# Side-chain substitutions in a minibinder against a Sunxiuqinia HEAT repeat protein

The target is a HEAT repeat domain-containing protein from Sunxiuqinia.

Target sequence: MTTENSKKISIRTVERLNSADTSLAVQAITDLKETGNVNYIPVLVELLHTSSDQEVKSQVRVLLAEIKQTDAIPLLIQAIENKKYAGELQPLVSACWENGLDYSMHLSLFIDLVIEQELLVAFEAYTVITNMSGKISKEIVEKESRKLKEAMLKSDDQKKELMHDLLHFLPEFERGIEPQAY

Starting binder: MEDKALRRFRKALRKIRDYLSPATGDDILERFLRRFLKQASEYDPEVTEEIKKLYDEFKEEFRRERQ

All structures and outcomes here are model predictions, and none was checked by experiment.

## The loop and the aromatic contacts

As a result of L20D+T24N+F32W, predicted affinity fell sharply. The model could not place this variant reliably. L20, in the loop, had rested on target L120 and F123, with T24 grazing the former, while F32 on helix 2 met target W97, T127 and Y182. A charge on that greasy patch or a bulkier ring could each have been costly.

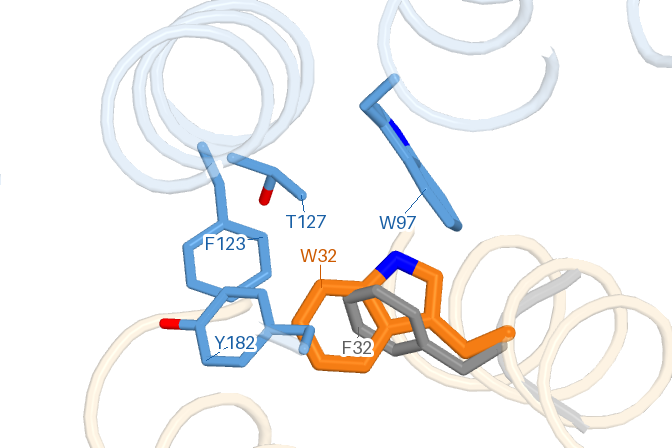
F32W overlaid on the earlier pose near target W97 and Y182, with the old side chain gray, the new orange and target residues blue. Dashes in these pictures mark polar contacts in a single prediction; the text follows the consensus of the predictions, so the two can differ.

What A12H+F32R+F36W did to predicted binding was weaken it. A12 on helix 1 and F36 on helix 2 had both touched target Y182, and neither replacement held a steady contact. R32 gained a salt bridge to target E124 and a hydrogen bond to T127, but left Y182 too. The polar gains apparently did not cover the lost packing.

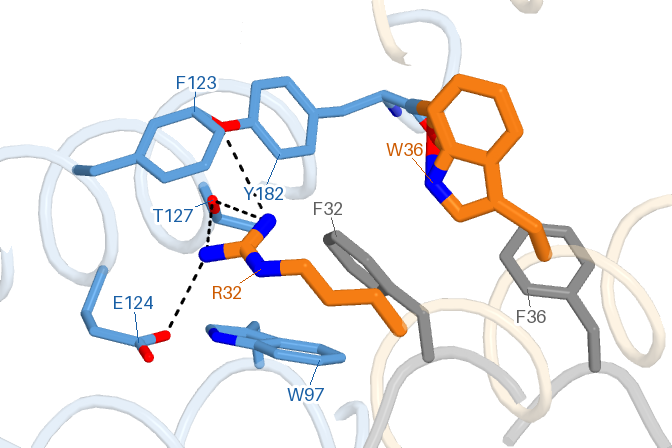
F32R and F36W with target W97, E124, T127 and Y182.

Modelling K15R+Y19M+R35N suggested far poorer binding, with no dependable placement. On helix 1, K15 had paired with target D165, and Y19 had lain against target F123, E161 and L162. On helix 2, R35 had hydrogen-bonded to the backbone of target W97, which a short asparagine might not reach.

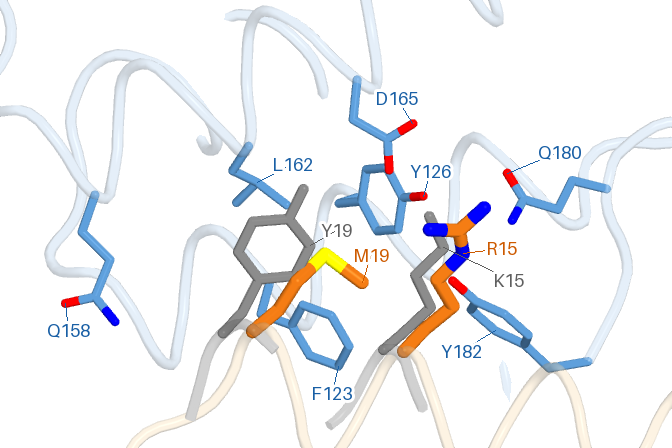
Y19M and K15R overlaid on the earlier pose near target F123, L162 and D165.

Once Y19L+F36Y was made, the predicted interaction was badly undermined. The smaller L19 left target F123 and E161 for Q158, keeping L162, and Y36 traded target Y182 for a hydrogen bond to N131. The binder moved, breaking D27's salt bridge with target R61. The ring at 19 may have helped hold it in position.

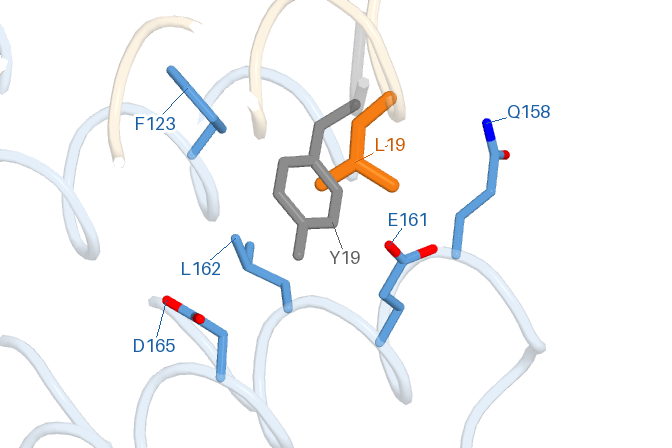
Y19L with target F123, Q158, E161 and L162.

## Helix 2 and the surface around target W97

As a result of R31W+F32V+R35L, computed affinity dropped steeply, and no credible complex emerged. All three original residues had touched target W97. The substitutions removed R31's like-charge pairing with target R61, but also stripped positive charge from beside target E98 and took away R35's hydrogen bond.

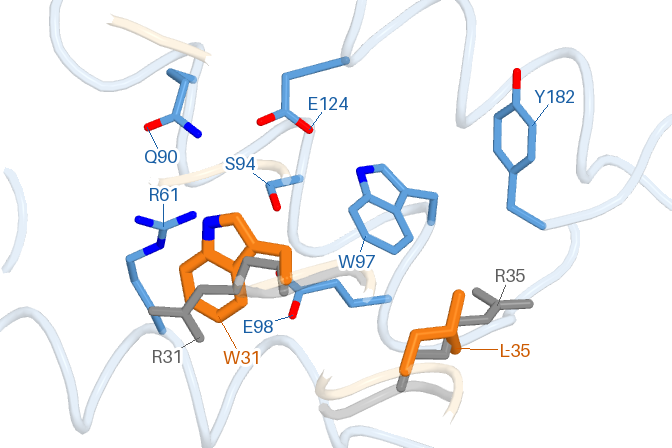
R31W and R35L overlaid on the earlier pose near target R61, W97 and E98.

What F36Y+E49A did to modelled binding was strengthen it, making this the best design so far. Y36 kept the ring contact with target Y182 and added a hydrogen bond to its backbone, while binder R8 reached target A181. Position 49, on helix 3, had no steady target contact either way. The new hydroxyl was therefore the likelier cause, though it was not tested alone. This also pointed to Y19L as the trouble in the earlier pairing with F36Y.

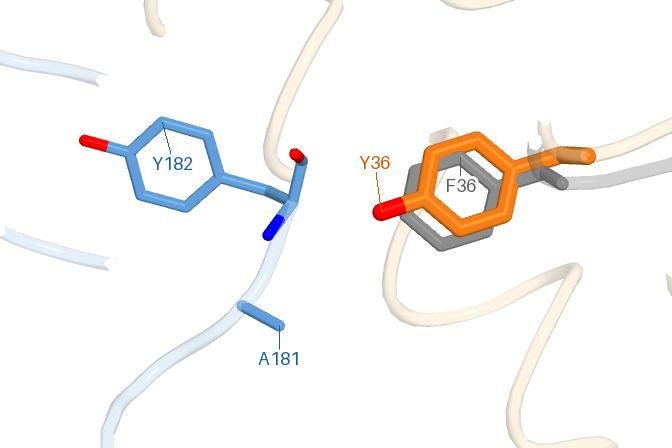
F36Y with target A181 and Y182.

Modelling K11L+R31E+R35L on that new background suggested much poorer binding and left the binder's position uncertain. K11 had touched target Y182, and R31 had formed a salt bridge with target E98. Glutamate at 31 would probably repel that partner, and leucine at 35 cannot supply a side-chain hydrogen bond.

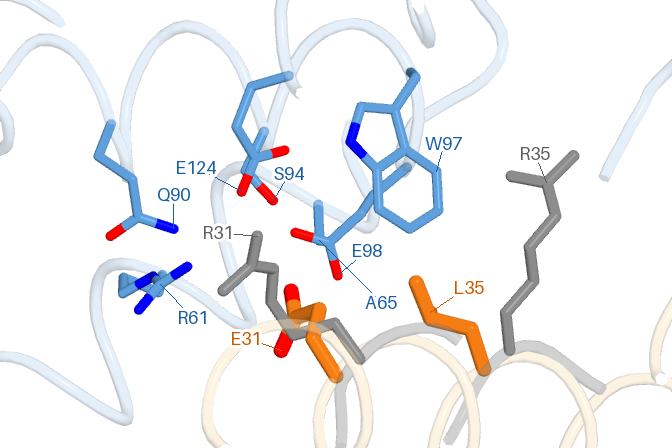
R31E and R35L overlaid on the earlier pose near target R61, W97 and E98.

Once I28M+R34K was made, the computed interaction was greatly weakened. M28 met target W97, F123 and E124 just as isoleucine had, but K34 lost arginine's salt bridge to target E66. The binder shifted, and its K11 and A12 came off target Y182. The contacts did not reveal which substitution moved it.

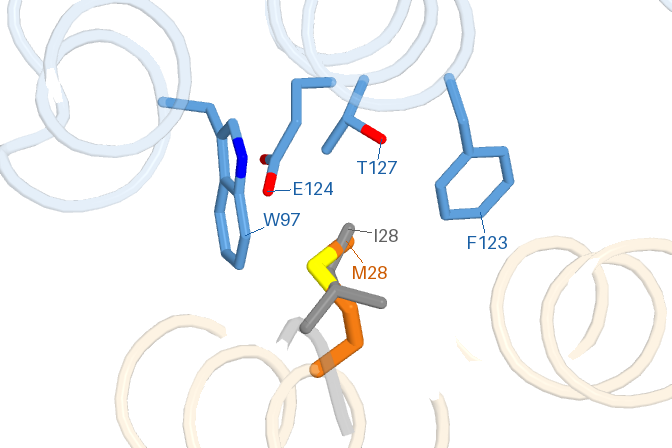
I28M with target W97, F123 and E124.

As a result of D27P+R35K+K38R, expected affinity decreased. K35 preserved the contacts with target W97, and R38 only brushed target A65, E66 and E98. P27 gave up a salt bridge to target R61 and a hydrogen bond to Q90. That loss, or proline's strain on helix 2, seemed the likeliest explanation.

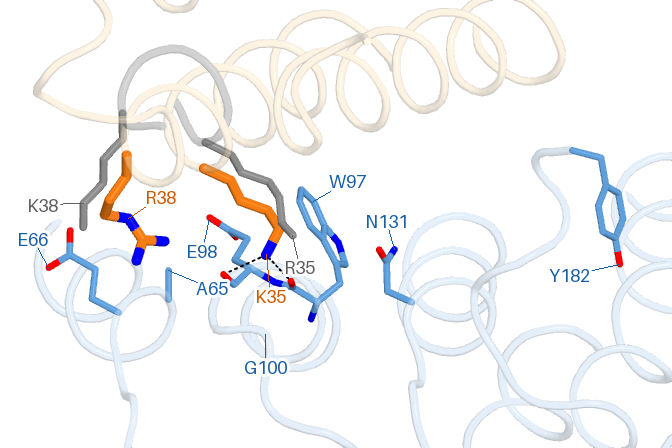
R35K and K38R with target A65, E66, W97 and E98.

## The surface around target F123 and D165

What K15R+I16V+I28T did to predicted binding was reduce it. R15 hydrogen-bonded to target Y126 and T130 but dropped the salt bridge to D165. V16 still touched target F123, whereas the smaller, polar T28 kept F123 but lost W97 and E124. Both the missing charge pair and the thinner packing plausibly mattered.

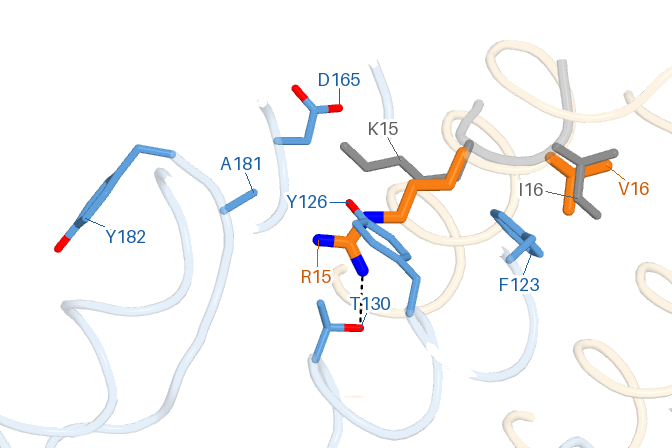
K15R and I16V with target F123, Y126, T130 and D165.

Modelling K15F+Y19L+I28L suggested far weaker binding. F15 lay against target F123, Y126, L162 and D165, but could not form a salt bridge. L19 lost tyrosine's hydrogen bond to target D165, and L28 retained only target F123. The binder repositioned, and although its K11 took over the D165 pairing, that was evidently insufficient.

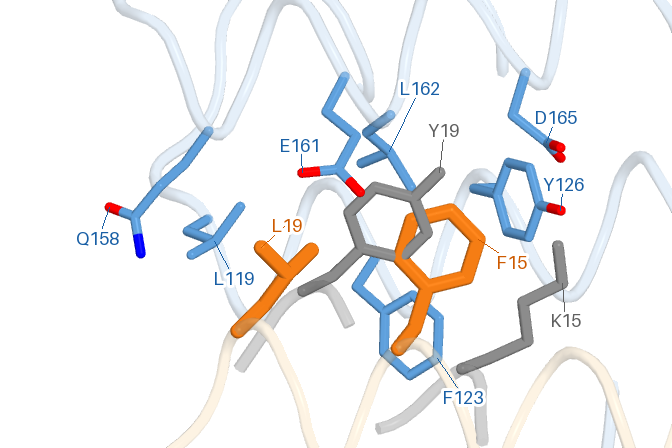
K15F and Y19L with target F123, Y126, L162 and D165.

Once K15V+Y19F+R35V was made, the modelled interaction suffered heavily. Each substitution removed a polar link: K15's salt bridge and Y19's hydrogen bond to target D165, and R35's hydrogen bond to target W97. F19 also left target F123 as the binder moved. Hydrophobic contact alone seemed a poor substitute here.

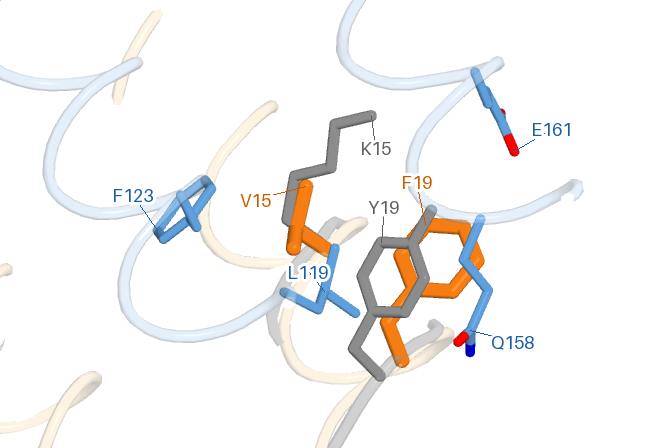
Y19F and K15V near target F123, Q158 and E161, with the old binder overlaid on the new pose.

## The charged residues of both helices

As a result of R31H+R34Y, predicted affinity plunged, and the model settled on no reliable arrangement. These arginines had formed salt bridges with target E98 and E66, respectively. Tyrosine is neutral and histidine mostly so, so both links were probably lost.

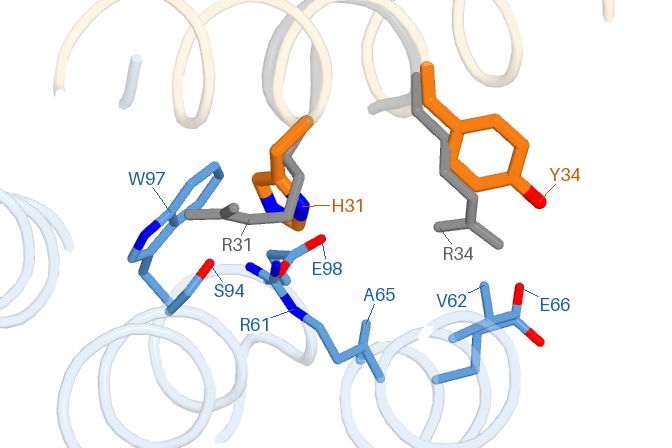
R31H and R34Y overlaid on the earlier pose near target E66, W97 and E98.

What K15I+R31G+K38L did to computed binding was weaken it severely, again without a trustworthy placement. K38 had only grazed target E66, so losing the salt bridges from K15 to target D165 and R31 to target E98 probably mattered more. Glycine may also have loosened helix 2.

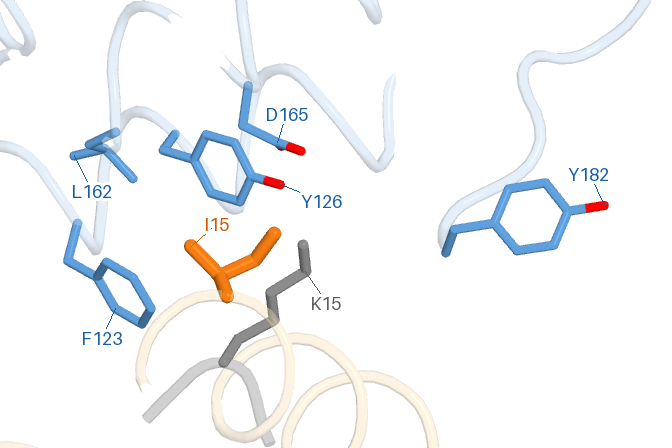
K15I overlaid on the earlier pose near target F123, D165 and Y182.

## The hydrophobic center and its polar rim

Modelling L20F+F32L+Q39K suggested better binding, and this became the best design so far. F20 covered target L119, L120 and F123 as leucine had, but with a larger side chain. L32 kept only target W97, while K39 on helix 2 hydrogen-bonded to target N131, where glutamine had made no steady contact.

The binder also moved: helix 1 lost contacts with target A181 and Y182, R8 reached target F169 and E172, and K11 paired with target D165. The gain may have come from this new seating, but no single substitution could be credited.

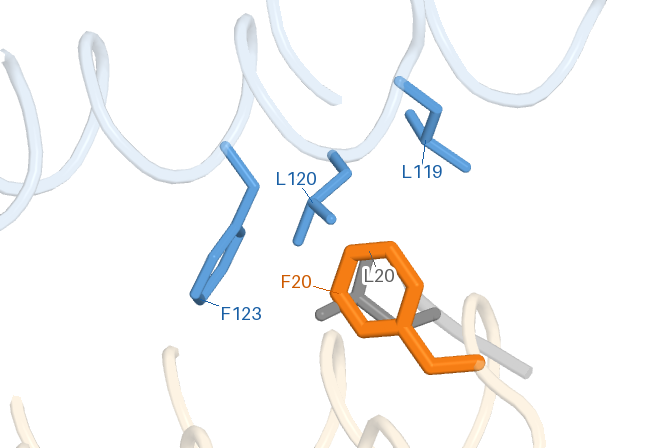
L20F with target L119, L120 and F123.

Once K11T+A12S+I16A was added to that design, the predicted interaction was undermined. T11 lost the salt bridge to target D165, A16 only skimmed the target F123 ring that isoleucine had packed against, and S12 remained marginal. Shortening the side chains at 11 and 16 probably loosened helix 1.

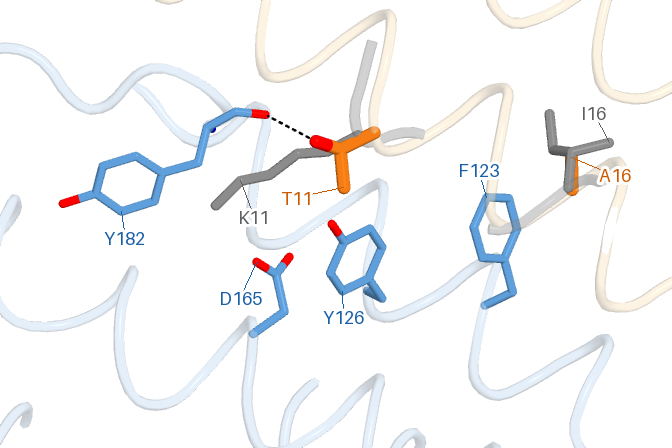
K11T and I16A with target F123, Y126 and D165.

## The whole interface

The best design overall carried L20F+F32L+F36Y+Q39K+E49A. It was predicted to bind far better than the starting binder, with a confidently modelled interface.

Final binder: MEDKALRRFRKALRKIRDYFSPATGDDILERLLRRYLKKASEYDPEVTAEIKKLYDEFKEEFRRERQ

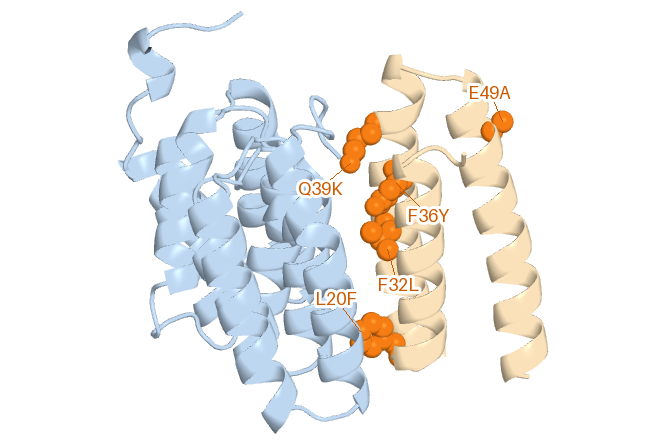
The final complex, with the target pale blue, the binder pale orange and side chains that differ from the start as orange spheres.

The predictions favored hydrophobic side chains over target L119, L120 and F123, supplied by binder I16, F20 and I28, with L32 against target W97. Binder Y19 joined this patch while hydrogen-bonding to target Q158 and E161.

Around that center, they favored long, positive side chains. Binder K11 and K15 paired with target D165, R7 and R8 with target E172, and R31 with target E98 and E124. Binder R35 hydrogen-bonded to the backbone of target W97, and K39 to target N131. Target Y182 ended up against binder Y43, while Y36 no longer made a notable contact.

The changes to avoid appeared to be removing positive charge at binder positions 11, 15, 31 or 35, replacing Y19, and putting small or charged residues on the hydrophobic patch. Because substitutions always came in groups, these preferences are inferences from combinations.